# A three-helix face on an SCF ligase subunit from Nematocida

## The target and its site

The target was a subunit of the SCF E3 ubiquitin ligase complex from the microsporidian Nematocida; the chain studied may be one domain of it. SCF complexes attach ubiquitin to other proteins.

Target sequence: MSHKFCTVLSSDNVKYTLPKKYYIQSILLTDLIEEVEIPEEGISVLVESDVLNKIVEYMAEYKHTPVNINNIVLTEYDEVFLNIERTLLFKITAAANYLNMPVLLEVCCKYISTILQEKSTQEIRQYLEVEENINNEVSVEKEYKWME

The site lay mainly on target helices between Phe90 and Leu128. Its centre offered nonpolar or small side chains (Cys109, Ile112, Leu116, Ile124, Leu128), edged by charged Glu106, Lys110 and Arg125. Two loops completed it: one around Asn70 and Asn71, the other an acidic stretch containing Glu129, Glu131, Glu132 and Glu137.

The binder was a helical minibinder of 94 residues.

Starting binder sequence: SERLYQRLRIFYRLLIHLVVEKLSSGKLEEGEEEEEQVEEIMESFEDAVLKIVEDYIPEDEEEREELEEMVEDFFEENSTEDLLEEARERVRNQ

Binder helix 1 supplied most contacts. Its Phe11, Leu14 and Leu18 covered nonpolar target surface, while Arg13 formed a salt bridge with target Glu106. Helix 2 placed Phe45 and Ala48 near target Leu128, and helix 4 brought Arg90 to Glu106. Structures and outcomes alike were computed, not measured, including every judgement that a replacement strengthened, weakened or preserved binding. Each candidate was compared with the incumbent, the best design up to that point.

## Helix 1 against Glu106, Cys109 and Ile112

The first candidate carried Arg9Asn + His17Asn. The interface with the target after these replacements was predicted to be more stable, and the candidate became the incumbent. Residue 9 had no steady target contact before or after. His17 had hydrogen-bonded to target Glu106 and packed against Cys109 and Lys110; Asn17 hydrogen-bonded to both Glu106 and Lys110. A small polar amide plausibly suits this charged pair, although the two replacements were not separated. Binder Gln6 lost its hydrogen bond to target Asn97.

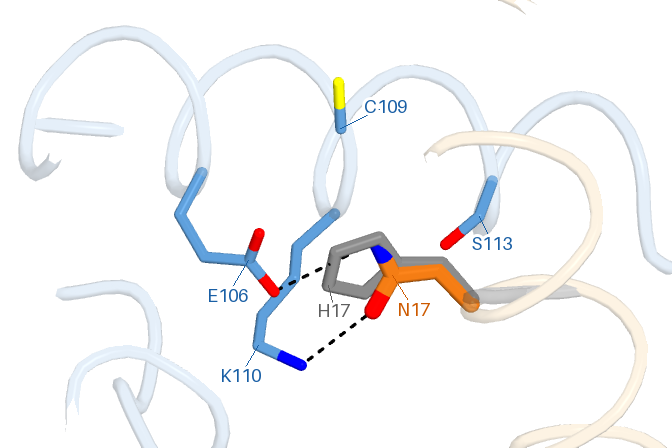
Close-up of His17Asn, with the old side chain gray, the new one orange, and target residues Glu106, Cys109, Lys110 and Ser113 blue. Throughout, dashed lines are the polar contacts of just the one model drawn; a bond that most other predictions lack is treated as absent in the text.

The next candidate combined Gln6Asn + Arg13Leu + Leu14Phe. If these were engineered into the binder, the target would be expected to find it a much looser partner, so the incumbent stayed. Gln6 had only grazed target Asn97. Arg13 had packed against Leu105 and Cys109 and paired with Glu106, while Leu14 had covered Cys109 and Ile112. The modelled complex did not settle into a reliable arrangement, so no new contacts could be read. Loss of the positive charge opposite Glu106 may have contributed, but the blame could not be divided.

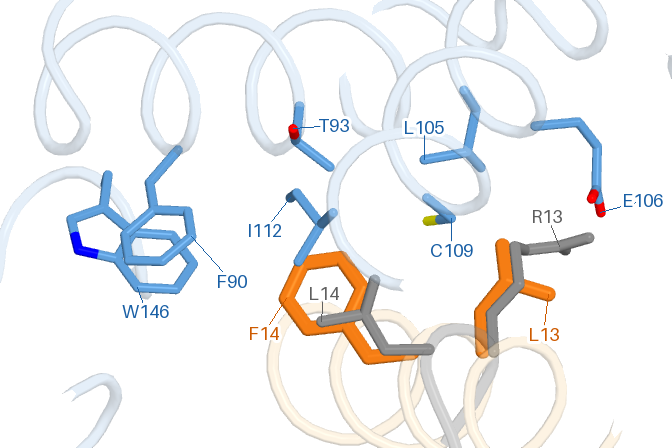
Close-up of Leu14Phe and Arg13Leu, with target residues Phe90, Thr93, Leu105, Glu106, Cys109, Ile112 and Trp146.

The binder was then altered by Phe11Trp + Ile41Asp + Arg90Tyr. Its predicted grip on the target was thereby greatly loosened, and the candidate was dropped. Phe11 had packed against target Leu128, and Ile41 had lightly met Thr121. Arg90 had hydrogen-bonded to Asn70 and formed a salt bridge with Glu106. Again no dependable placement emerged. Tyrosine cannot replace arginine's positive charge, a possible reason among three simultaneous replacements.

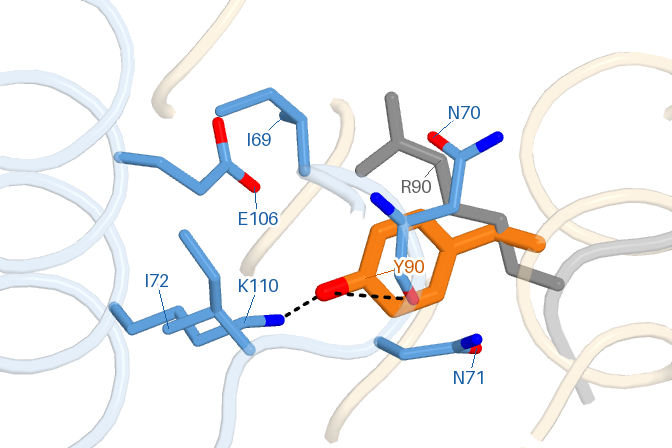
Close-up of Arg90Tyr, with target residues Ile69, Asn70, Asn71, Ile72, Glu106 and Lys110.

What was modelled next was Leu14Phe + Asn17Ala + Arg90Gln, and it appeared to impair binding to the target severely. The incumbent was kept. Before the change, Leu14 had packed against target Cys109 and Ile112, Asn17 had hydrogen-bonded to Glu106 and Lys110, and Arg90 had held Glu106 and Asn70. The new contacts could not be read for want of a trustworthy pose. Alanine offers no side-chain hydrogen bond and glutamine no charge, so weakened polar contacts are a plausible, unisolated cause.

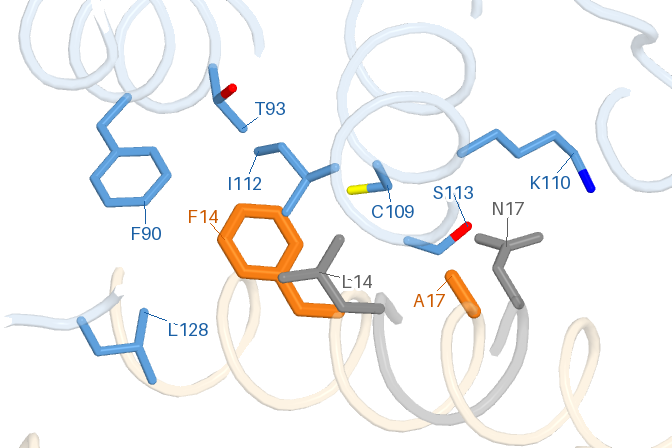
Close-up of Leu14Phe and Asn17Ala, with target residues Phe90, Thr93, Cys109, Lys110, Ile112, Ser113 and Leu128.

Leu14Ile was tested alone. The interface with the target after this replacement was predicted to be more stable, and it was carried forward. Leu14 had packed against target Cys109 and Ile112; Ile14 kept both and added Ser113. Binder Glu21 gained a hydrogen bond to Ser113, and the backbone of Asn93 gained one to Asn71, while Arg3 lost contact with Met147. Isoleucine probably suited the site because it stayed nonpolar and similar in size while changing shape.

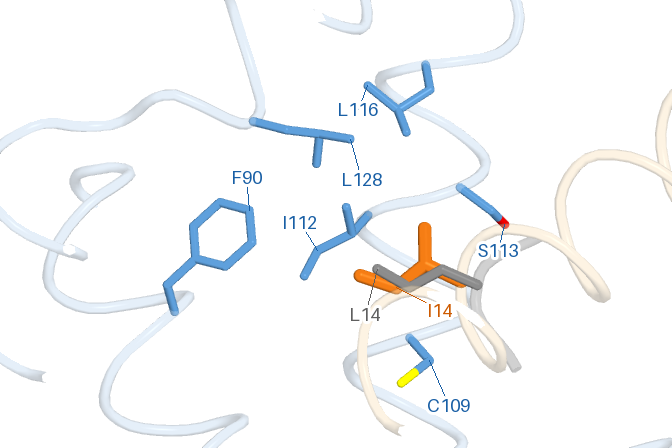
Close-up of Leu14Ile, with target residues Phe90, Cys109, Ile112, Ser113, Leu116 and Leu128.

## The Asn71 loop and the outer helix contacts

Asn93Ser, on binder helix 4, was the next single replacement. If it were engineered into this binder, the target would be expected to find it a looser partner; the incumbent remained. The backbone of Asn93 had hydrogen-bonded to target Asn71, and Ser93 met the same residue through its side chain. With a hydrogen bond present in both models, the contacts did not explain the decline.

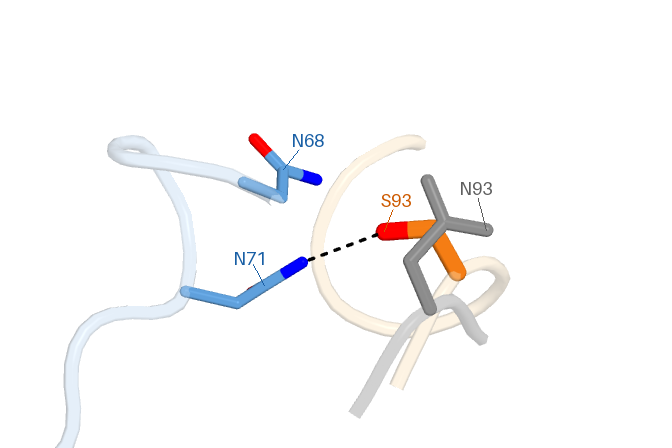
Close-up of Asn93Ser, with target residues Asn68 and Asn71.

The binder was altered by Arg3Lys + Leu18Arg + Phe45Gln. Its predicted grip on the target was thereby greatly loosened, and the candidate was not adopted. Arg3 had lightly touched target Glu137; Lys3 had no steady contact. Leu18 had packed against Leu116 and Gln117, whereas Arg18 met Ser113 and Leu116. Phe45 had covered Leu116, Ile124 and Leu128, but Gln45 only grazed Leu116. The binder shifted, losing helix 2 contacts with Arg125 and Glu129. Polar glutamine was probably a poor substitute on this nonpolar surface, though its share of the loss was unknown.

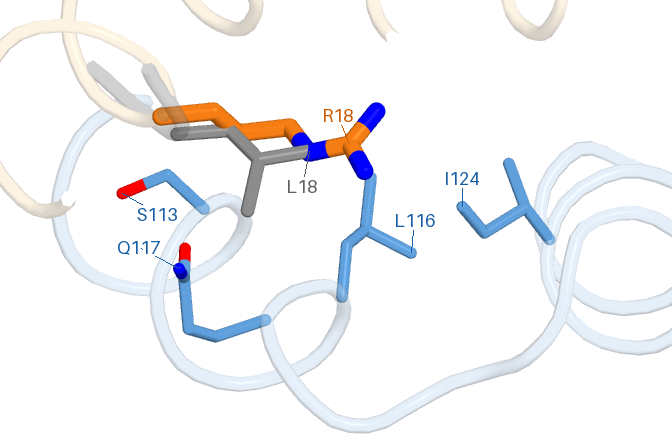
Close-up of Leu18Arg, with target residues Ser113, Leu116, Gln117 and Ile124.

What was modelled next was Arg3Phe + Ala48Arg + Glu86Gln, and it appeared to impair binding to the target. The incumbent stood. Phe3 gained contacts with target Leu46, Val140, Glu141 and Tyr144. Ala48 had packed against Arg125 and Leu128; Arg48 instead formed a salt bridge with Glu131. Gln86 lost a faint contact with Asn70. The binder moved, and Phe45 exchanged Leu116 and Ile124 for Ile134. Arginine's bulk in place of alanine may have encouraged that shift, but the three replacements were not separated.

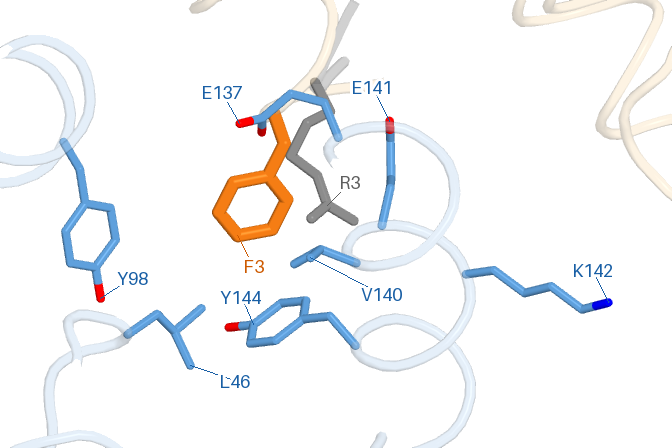
Close-up of Arg3Phe, with target residues Leu46, Tyr98, Glu137, Val140, Glu141, Lys142 and Tyr144.

Phe11Trp then appeared alone. The interface with the target after this replacement was predicted to be less stable, and the incumbent was retained. Phe11 had packed against target Leu128; Trp11 kept that contact and added Glu132. On helix 2, however, Ser44 lost Thr121, and Phe45 lost Leu116 and Ile124. The larger side chain may have disturbed packing nearby.

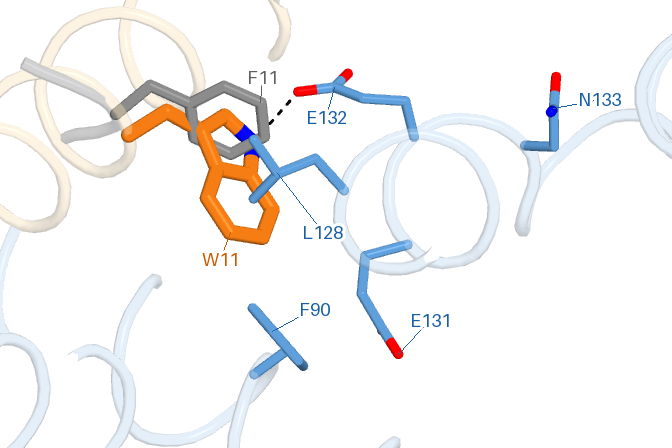
Close-up of Phe11Trp, with target residues Phe90, Leu128, Glu131, Glu132 and Asn133.

## The turn after helix 1 and the start of helix 2

Lys27Met changed the turn between helices 1 and 2. If it were engineered into this binder, the target would be expected to find it an unchanged partner, and the incumbent was kept. Lys27 had made slight contact with target Gln117 and Glu118; Met27 retained only the touch on Gln117. Elsewhere, Asn9 gained a hydrogen bond to Asn97, while the backbone of Asn93 lost its bond to Asn71. So faint an original contact probably left little to lose.

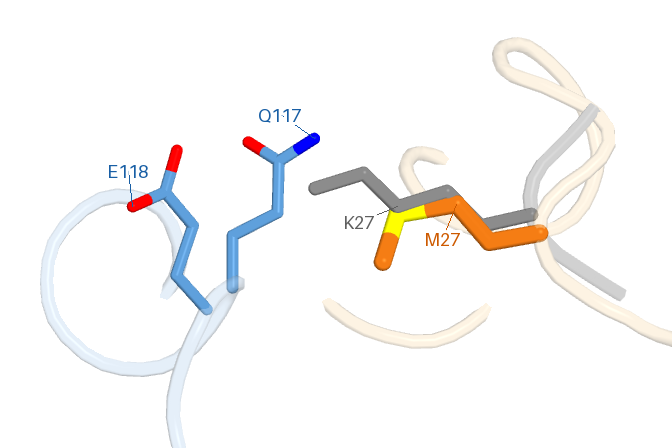
Close-up of Lys27Met, with target residues Gln117 and Glu118.

The binder was altered by Lys27Asn + Ser44Tyr. Its predicted grip on the target was thereby loosened, and neither replacement was retained. Asn27 still skimmed target Gln117. Ser44 had packed against Thr121 and Ile124, but Tyr44 met only Thr121. The binder shifted, and Asp47 lost Arg125. Tyrosine's greater size may have been awkward where serine had fitted, although the pair was not separated.

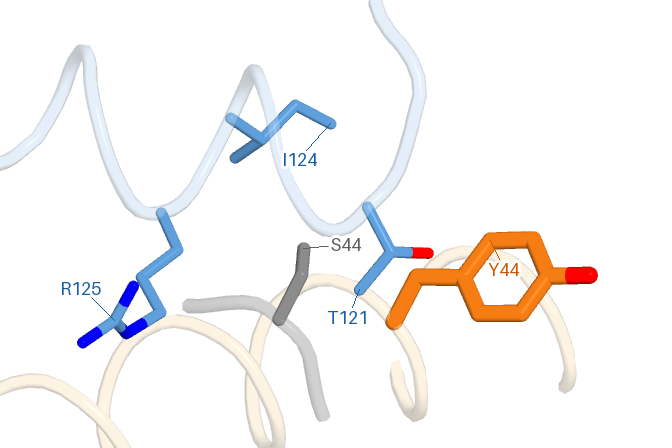
Close-up of Ser44Tyr, with target residues Thr121, Ile124 and Arg125.

What was modelled next was Leu4Ala + Glu40Asp, and it appeared to leave binding to the target unaffected. The incumbent stayed in place. Leu4 had only grazed target Glu137, and Ala4 had no steady contact. Glu40 had packed against Thr121, where the shorter Asp40 made a fainter contact. Both positions were probably peripheral.

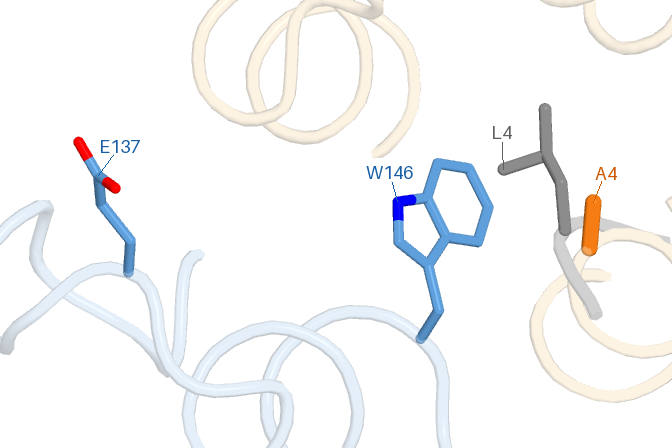
Close-up of Leu4Ala, with target residues Glu137 and Trp146.

## The Leu128 to Glu132 segment

Phe11Leu returned to helix 1. The interface with the target after this replacement was predicted to be as stable as before, so the incumbent did not change. Both Phe11 and Leu11 packed against target Leu128. Their shared nonpolar character offers a likely reason.

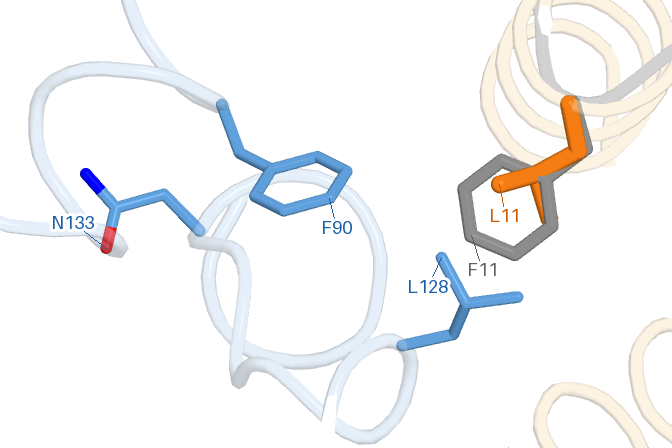
Close-up of Phe11Leu, with target residues Phe90, Leu128 and Asn133.

Lys51Glu reversed a charge on helix 2. If it were engineered into this binder, the target would be expected to find it a tighter partner, and it joined the incumbent. Lys51 had packed against target Glu129; Glu51 did so too, despite the like charges. The local contact did not explain the gain. Farther away, the backbone of Ser1 hydrogen-bonded to the backbone of Met147, Arg3 reached Trp146, and Leu67 reached Met147, while the backbone of Asn93 lost its bond to Asn71.

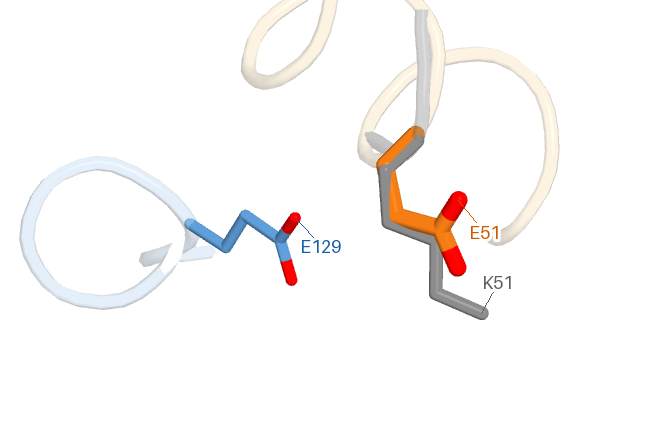
Close-up of Lys51Glu, with target residue Glu129.

The binder was altered by Phe11Tyr + Ile57Tyr + Asn93Ser. Its predicted grip on the target was thereby tightened, and all three replacements were carried forward. Phe11 had packed against target Leu128; Tyr11 also met Phe90, and its side chain hydrogen-bonded to the backbone of Leu128. Tyr57 packed against Glu132, where Ile57 had made no steady contact. The backbone of Ser93 hydrogen-bonded to Asn71, which Asn93 had only grazed. Arg3 gained a salt bridge with Glu132, and the side chain of Arg7 a hydrogen bond to the backbone of Glu131. Tyrosine's combination of aromatic ring and polar hydroxyl plausibly helped at position 11, but the trio was not separated.

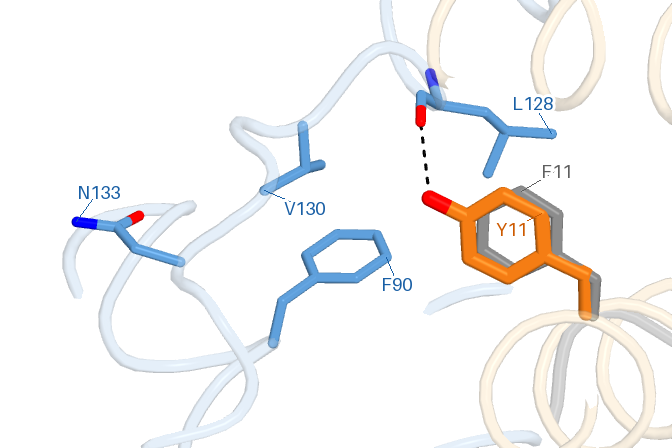
Close-up of Phe11Tyr, with target residues Phe90, Leu128, Val130 and Asn133.

What was modelled next was Tyr11Trp alone, and it appeared to impair binding to the target severely. The incumbent was kept. Trp11 packed against target Leu128 and Glu132 but lost Phe90 and the hydrogen bond to the backbone of Leu128. Arg3 lost its salt bridge with Glu132, and Arg7 its hydrogen bonds to the backbones of Val130 and Glu131. Tryptophan's larger size probably fitted this crowded edge less well.

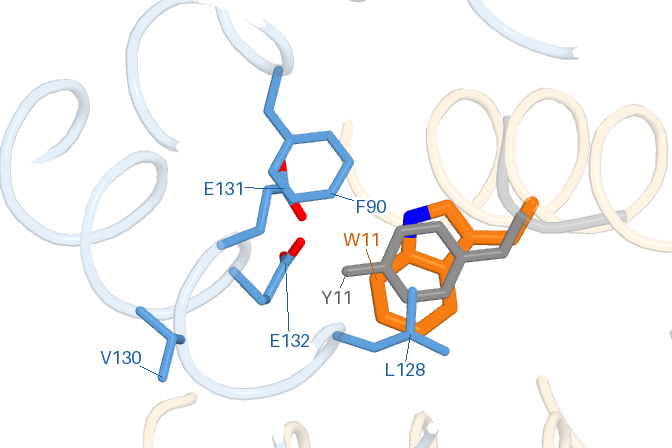
Close-up of Tyr11Trp, with target residues Phe90, Leu128, Val130, Glu131 and Glu132.

## The Ser113 to Gln117 edge

A further candidate carried Glu21Leu + Ser25Glu + Glu68Leu. The interface with the target after these replacements was predicted to be as stable as before, and the incumbent was retained. Glu21 had brushed target Gln117; Leu21 packed against Ser113, Thr114 and Gln117. Glu25 gained a hydrogen bond to Gln117, while residue 68 had no steady contact in either form. Tyr56 and Tyr57 both lost Glu132, which may have offset the gains.

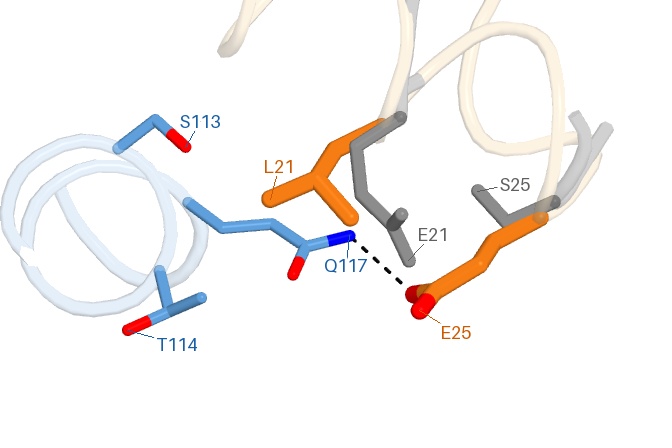
Close-up of Glu21Leu and Ser25Glu, with target residues Ser113, Thr114 and Gln117.

## The best design and what the site favored

The best design overall was the incumbent carrying Arg9Asn, Phe11Tyr, Leu14Ile, His17Asn, Lys51Glu, Ile57Tyr and Asn93Ser. It was predicted to bind far better than the starting design.

Best binder sequence: SERLYQRLNIYYRILINLVVEKLSSGKLEEGEEEEEQVEEIMESFEDAVLEIVEDYYPEDEEEREELEEMVEDFFEENSTEDLLEEARERVRSQ

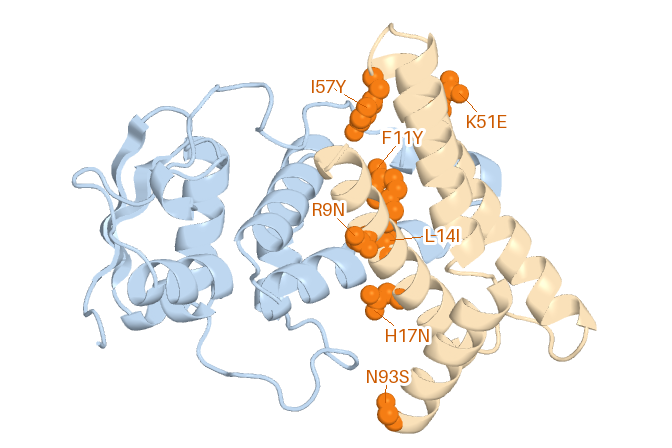
The whole final complex, with the target pale blue, the binder pale orange, and side chains that differ from the start shown as orange spheres.

The predictions favored a nonpolar centre on the binder: isoleucine at 14, leucine at 18 and phenylalanine at 45, facing target residues from Cys109 to Leu128. Isoleucine at 14 was supported by a single replacement. Phenylalanine there, and polar side chains at 18 and 45, occurred only in losing combinations, so caution about them remains provisional.

Around this centre, the models favored arginine at 13 and 90 to pair with target Glu106, and asparagine at 17 to reach Glu106 and Lys110. These preferences too came from combined replacements. Position 11 gave clearer guidance: phenylalanine and leucine were predicted to be equivalent, tyrosine belonged to an improved trio, and tryptophan lost when tested alone against either phenylalanine or tyrosine.

Near the acidic loop, arginines at 3 and 7 and tyrosines at 56 and 57 supplied the modelled contacts. Glutamate at 51 was favored despite nearby Glu129; the best model also showed it in a salt bridge with target Arg125. Small residues at 44 and 48 kept helix 2 close, and bulky replacements there accompanied losses. Serine at 93 depended on context, losing alone but appearing in the later improved trio. Positions 4, 27 and 40 seemed tolerant of some changes. Overall, the predictions favored preserving the nonpolar centre and its charge pairs, adding polar contacts at the rim, and avoiding bulk that displaces helix 2 or the Arg3 and Arg7 contacts.